The target is a YCII-related domain-containing protein from Acidobacteriaceae.

Target sequence: MPPTRPRAENIPRNLKPYFIALFRAGERWNQTEGAEDLPAQQLTFLRTQFEAGVYRAAGPITDGGPISAMAIIEADSLEAAKSVAAQDPAVVAARLVVEVHTALLPALDAVRAEY

Starting minibinder: SEEEVREEAEKQKRSALREVETLLKKGFLKSEEAYEEARDLVEREISKIFKKIDFGNAEEAEKSLPRLGAFRLFALRVIALQ

Predicted structure:
């Protein structure tokens, strides 16, 4: 048996690179001046990223800790994922700060097909 | 300072509810059902965070205020994307 071929047990099938964006409150988390359009602007941004397949999932984190939300990003590089996440209007407005990490996950289309 | 922290927390809750109404008025929430779901989610999840705040310890309570603000920015968007 050739030792150079990975076994399914050692390399999970269908792992793909994704990037995990973690969001927490930014310096201007409570600013309200000039921000009446921020909800719609952020929604439009997220909708665009979901429609383009760049954001694969996003949601609030509900445990009351310092990380308030997350997104799963499909991009060509960490730098591209950071660039996209930084374009979020709430991040641009310093209401949120984002950090982006590399991750390996099963292909999300395959996971959704199982439901 | 306890009173100030409570007032800011209530302001964040009111702002979240106003944001839900704004999304409805701008056509991002496509039905009264979607509006009610968004409002209920916001109130429920903000209430959970609110209950964890010990307003008697104003220094610790103040650390929770940014989390309340950041949470509301995402919850509404996820609902609207459904």
């Amino acid at each position: 048996m050739p030792p150079t071929r990975p076994r399914a047990e050692n390399i999970p099938r269908n792992l793909k690179p994704y990037f995990i964006a973690l969001f927490r409150a930014g310096e201007r988390w409570n600013q309200t001046e000039g921000a009446e359009d921020l909800p719609a602007q952020q929604l439009t941004f997220l909708r665009t990223q979901f429609e383009a397949g760049v954001y694969r999932a996003a949601g609030p984190i509900t445990d009351g800790g310092p990380i308030s939300a997350m997104a799963i990003i499909e991009a060509d590089s960490l730098e591209a994922a950071k660039s996209v996440a930084a374009q979020d209007p709430a991040v641009v407005a310093a209401r949120l700060v984002v950090e982006v990490h590399t991750a390996l996950l099963p292909a999300l289309d395959a996971v959704r097909a199982e439901y | 300072s306890e009173e100030e922290v409570r007032e800011e927390a209530e302001k964040q809750k009111r702002s979240a509810l106003r944001e839900v109404e704004t999304l409805l008025k701008k056509g991002f929430l496509k039905s009264e059902e979607a509006y009610e779901e968004a409002r209920d989610l916001v109130e429920r999840e903000i209430s959970k965070i609110f209950k964890k705040i010990d307003f008697g310890n104003a220094e610790e309570a103040e650390k929770s205020l940014p989390r309340l603000g950041a949470f509301r920015l995402f919850a509404l968007r996820v609902i609207a994307l459904q």

All structures and binding effects here come from computation, not experiment.

## Mutant 1: L23P, F71Y

Binding-wise, the L23P/F71Y mutant was predicted to be essentially unchanged. In the binder's first helix, Leu23 had rested on target Pro39, whereas proline only grazed target Leu43. In the third helix, tyrosine kept phenylalanine's contact with target Pro60. Neither swap was kept.

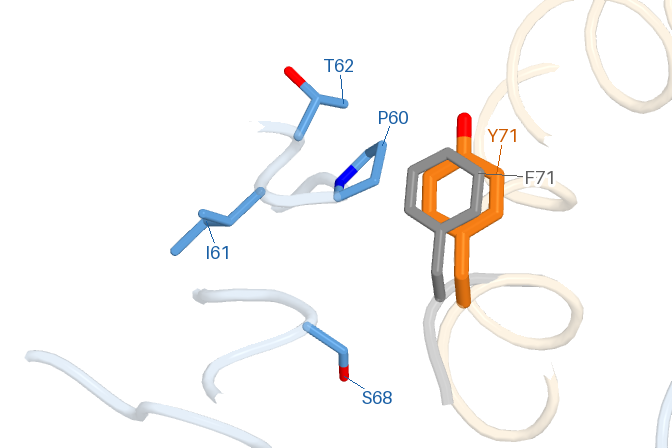
F71Y near target Pro60 and Ser68, with the old side chain gray, the new one orange and target residues blue. In every panel, a dashed line is a polar contact in that particular model; the description keeps to bonds found in a majority of the models.

## Mutant 2: F28D, P66K

Against the running best, F28D/P66K likely tied on binding. Binder loop residue Phe28 had covered target Ala40 and Leu43, and third-helix Pro66 had met target Trp29. The mutant could not be placed reliably, so the tie said little about either position, and both swaps were dropped.

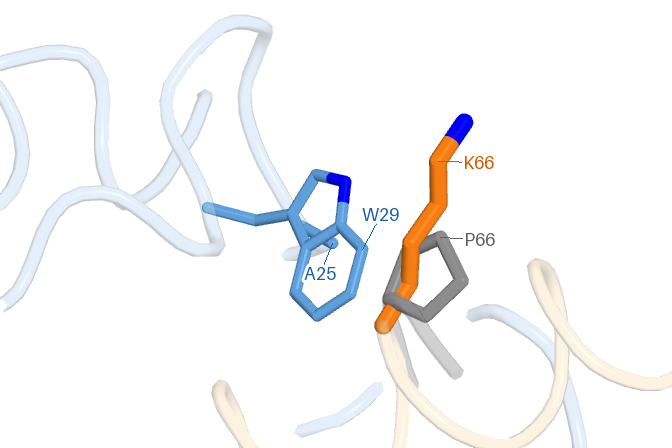
P66K beside target Ala25 and Trp29.

## Mutant 3: E8T, Q12K, P66L, R72E

The predicted change in binding for E8T/Q12K/P66L/R72E was a decrease. Binder Glu8, Gln12 and Pro66 had all touched target Trp29, while binder Arg72 lay near the like-charged target Arg95. With no trustworthy pose, no single swap could be blamed, and none was kept.

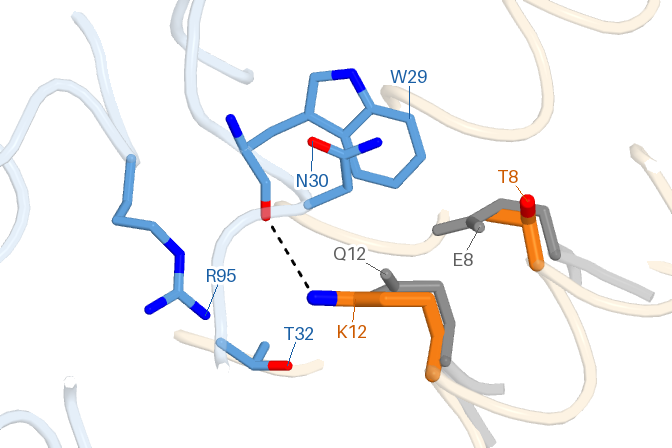
Q12K and E8T near target Trp29, Asn30 and Thr32.

## Mutant 4: E19W

The binder with E19W was a comparable hit to the running best in the predictions. First-helix Glu19 had leaned on target Pro39. Tryptophan can stack against proline, but the pose was too uncertain to show this, and glutamate stayed.

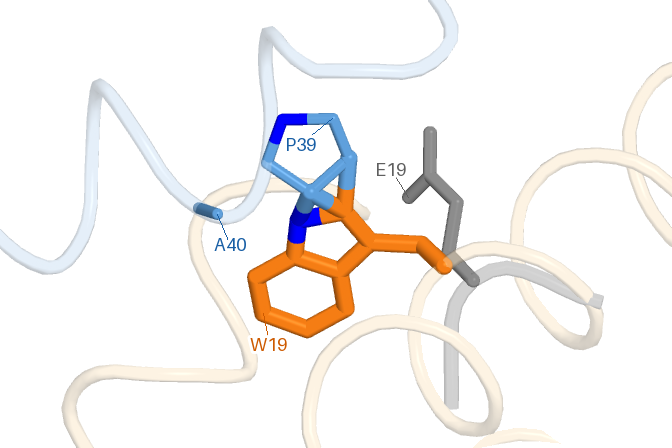
E19W beside target Pro39 and Ala40.

## Mutant 5: F74V

The bottom line on F74V was little effect on predicted binding. In the third helix, Phe74 had reached target Phe23, Pro60, Ala69 and Leu96; the smaller valine retained Pro60 and Ala69. A new salt bridge from binder Arg77 to target Asp88 may have offset the lost packing. Phenylalanine stayed.

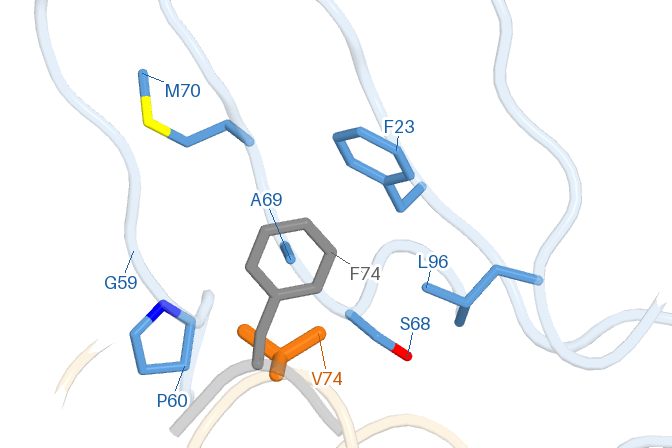
F74V among target Phe23, Pro60, Ala69 and Leu96.

## Mutant 6: F71A

The F71A mutant's affinity was estimated to be higher than that of the running best. Alanine gave up the ring's contact with target Pro60, while binder Lys48 gained a hydrogen bond to the backbone of target Thr62. Removing bulk may have let the third helix settle more comfortably. This became the running best.

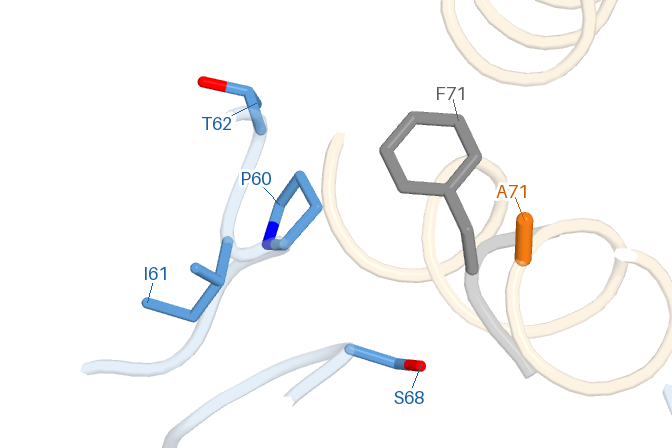
F71A near target Pro60, Thr62 and Ser68.

## Mutant 7: E19Q

Binding-wise, the E19Q mutant was predicted to be impaired. Glutamine removed a negative charge but still lay against target Pro39, and binder Gln12 gained a hydrogen bond to the backbone of target Asn30. These contacts did not explain the decline. The swap was dropped.

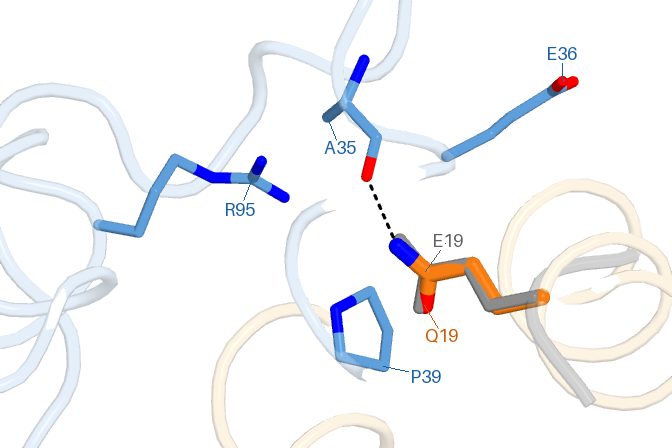
E19Q near target Glu36, Pro39 and Arg95.

## Mutant 8: R72F

Against the running best, R72F likely lost on binding. Despite its proximity to target Arg95, third-helix Arg72 had been hydrogen-bonding to the backbone of target Gln31. Phenylalanine's side chain cannot do that, a possible cause, though the mutant's pose was unreliable. Arginine stayed.

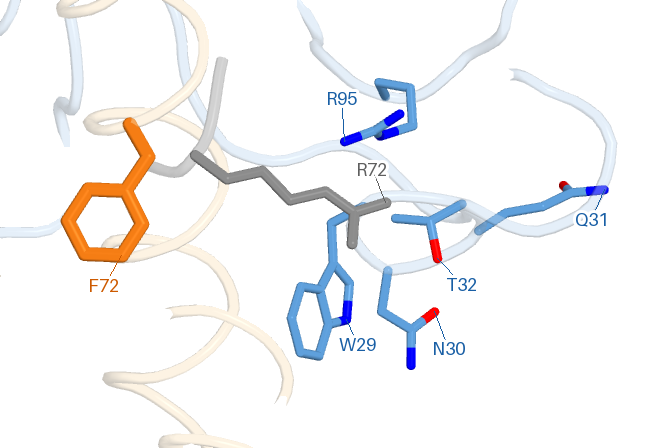
R72F near target Gln31 and Arg95.

## Mutant 9: T22R, L81M

For T22R/L81M, the computed change in binding was an increase. First-helix Thr22 had scarcely reached target Glu36; arginine lay along it and formed a salt bridge with target Asp37. At the end of the third helix, methionine lost leucine's contact with target Phe50. A long, positive side chain meeting an acidic loop was the plausible gain, but neither swap was tested alone. Both entered the running best.

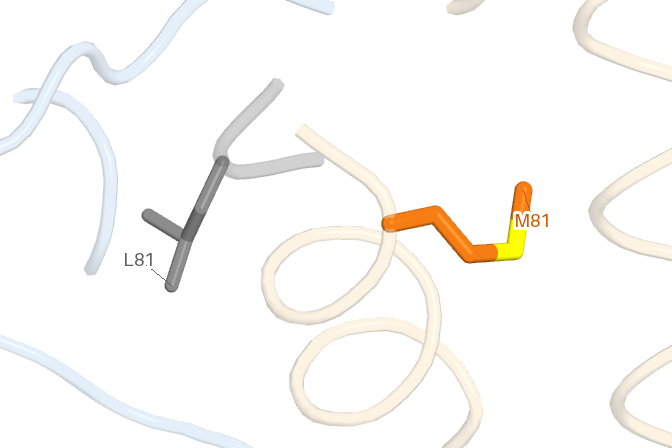
L81M, with the old binder laid onto the new pose and no target residue near enough to draw.

## Mutant 10: P66K

The binder with P66K was predicted to be a far weaker hit than the running best. Lysine kept proline's contact with target Trp29 and added target Ala25. However, the binder shifted, losing the hydrogen bond from its Phe28 backbone to target Arg47 and the contact of its Glu45 with target Thr62. That rearrangement may have outweighed the local gain. Proline stayed.

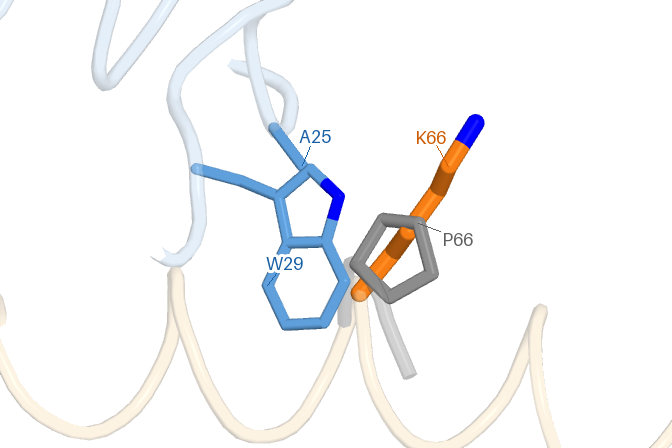
P66K next to target Ala25 and Trp29.

## Mutant 11: G69M

G69M came down to improved binding in the model. Third-helix Gly69 had only brushed target Trp29 and Arg95; methionine packed against both, plus target Ala25 and Leu96. Its flexible, nonpolar side chain probably filled space that glycine left empty. The pose moved, with binder Ser15 hydrogen-bonding to target Thr32 and binder Glu19 forming a salt bridge with target Arg95. This became the running best.

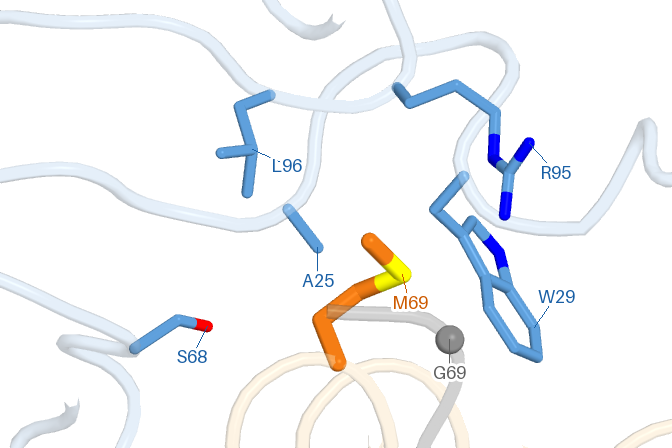
G69M among target Ala25, Trp29, Arg95 and Leu96.

## Mutant 12: F28L, I79L

The affinity of F28L/I79L was estimated to be far below that of the running best. Binder Phe28 and third-helix Ile79 had both touched target Leu43, and neither leucine did, although Leu28 still reached target Ala40. The pose shifted, and binder Met69 lost target Ala25 and Leu96. Uncovering the hydrophobic Leu43 may have been costly, but the swaps' shares could not be separated. Both were dropped.

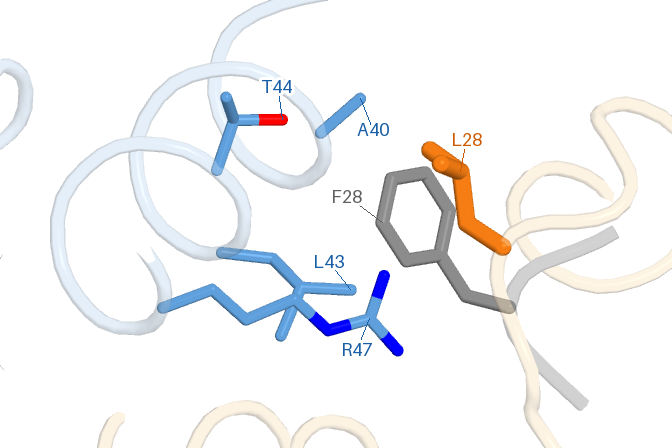
F28L near target Ala40, Leu43 and Arg47.

## Mutant 13: P66K

Binding-wise, P66K on the Met69 background was modelled as impaired. Lysine again added target Ala25 to the Trp29 contact, and again the binder moved. This time it lost the Ser15 hydrogen bond and Glu19 salt bridge that had arrived with Met69, which may explain the decline. Proline stayed.

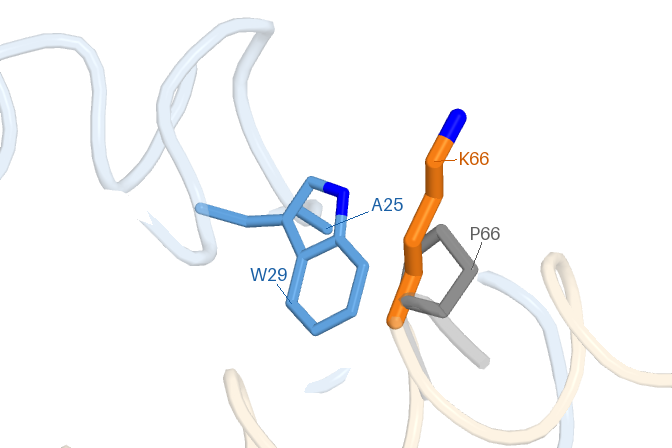
P66K by target Ala25 and Trp29.

## Mutant 14: F28A

Against the running best, F28A likely lost on binding by a wide margin. Alanine hydrogen-bonded through its backbone to target Arg47 but no longer covered target Ala40 or Leu43. The binder shifted, and the same Ser15 and Glu19 interactions broke. This single swap suggested that the ring helped anchor the pose, so Phe28 stayed.

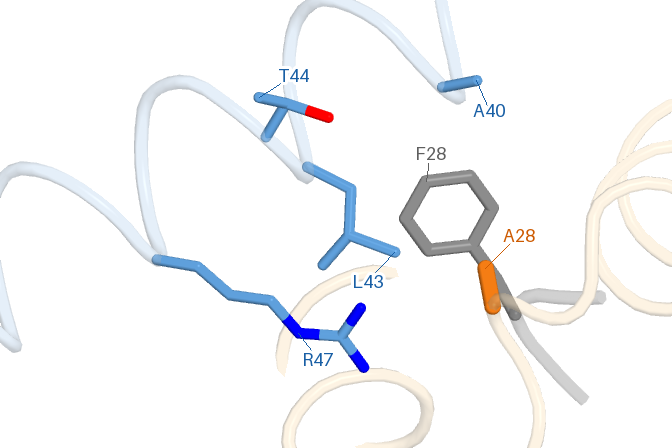
F28A near target Ala40, Leu43 and Arg47.

## Mutant 15: E19Q, P66K, R77V, V78I

The predicted change in binding for E19Q/P66K/R77V/V78I was an increase. In the third helix, Arg77 and Val78 had been making no steady contact. Val77 now nestled against target Pro39, Gln42, Leu43 and Leu46, and Ile78 reached target Gly59. Binder Gln19 traded the Arg95 salt bridge for a hydrogen bond to the backbone of target Ala35, while Lys66 met target Ala25 and Trp29.

The pose shifted too. Since E19Q and P66K had each lowered predicted binding alone on earlier backgrounds, the new nonpolar packing was a plausible source of the gain, though no swap could be credited individually. All four entered the running best.

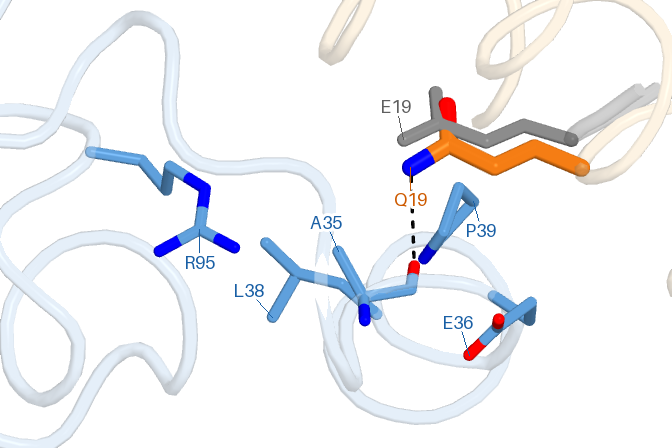
E19Q near target Ala35, Glu36, Pro39 and Arg95.

## Mutant 16: Q12N, Q19W, K66V, A71I

The binder with Q12N/Q19W/K66V/A71I was a much weaker predicted hit than the running best. Binder Gln12 and Gln19 had hydrogen-bonded to the backbones of target Asn30 and Ala35, respectively. Binder Lys66 had touched target Ala25 and Trp29, and Ala71 target Ser68. Broken hydrogen bonds or crowding at position 71 were possible causes, but no dependable pose emerged. None of the swaps was kept.

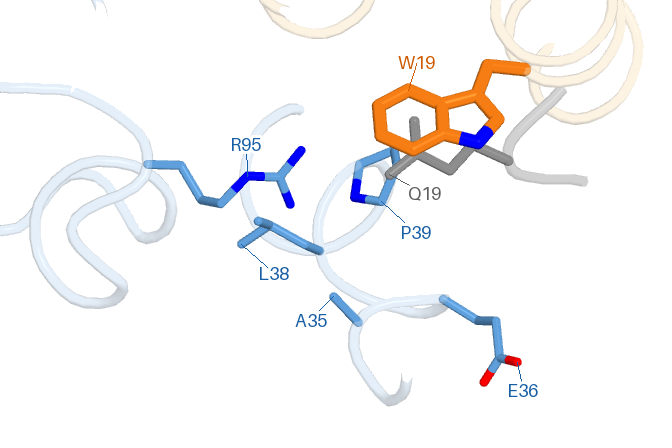
Q19W near target Ala35, Glu36 and Pro39.

## The overall best design

Mutant 15 was the overall best, with a confidently modelled interface and far better predicted binding than the start. It carried E19Q, T22R, P66K, G69M, F71A, R77V, V78I and L81M.

Final sequence: SEEEVREEAEKQKRSALRQVERLLKKGFLKSEEAYEEARDLVEREISKIFKKIDFGNAEEAEKSLKRLMAARLFALVIIAMQ

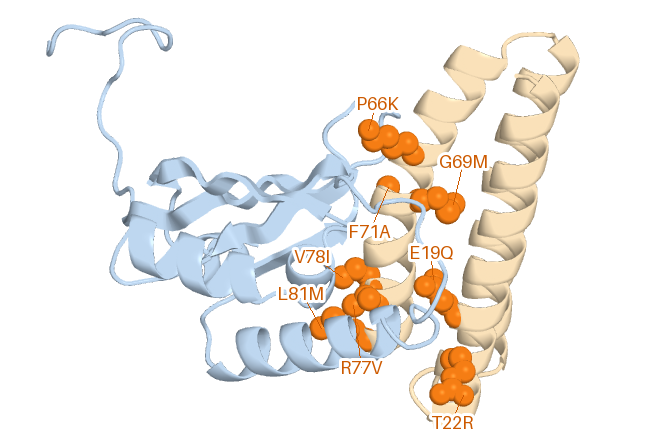
The final complex, with the target pale blue, the binder pale orange and side chains that differ from the start as orange spheres.

## What the target wants

The predictions favored nonpolar cover for the target helix bearing Pro39, Ala40 and Leu43, supplied by binder Leu23, Phe28, Leu73, Val77 and Met81. The aromatic ring at 28 had the strongest support. Single swaps also favored methionine at binder position 69, beside target Trp29, and a small residue at 71. Binder Phe74 covered the target's strands around Phe23 and Pro60, although valine had tied with it early on.

The target's loops suited polar partners. Binder Arg18 and Arg22 paired with target Glu36 and Asp37, respectively, while binder Gln12 and Gln19 hydrogen-bonded to the target backbone.

The predictions argued against shrinking binder Phe28, leaving glycine at 69 or putting phenylalanine at 72. Gln19 and Lys66 were favored only together with Val77 and Ile78. A swap that added a local contact could still lower predicted binding when the whole binder shifted.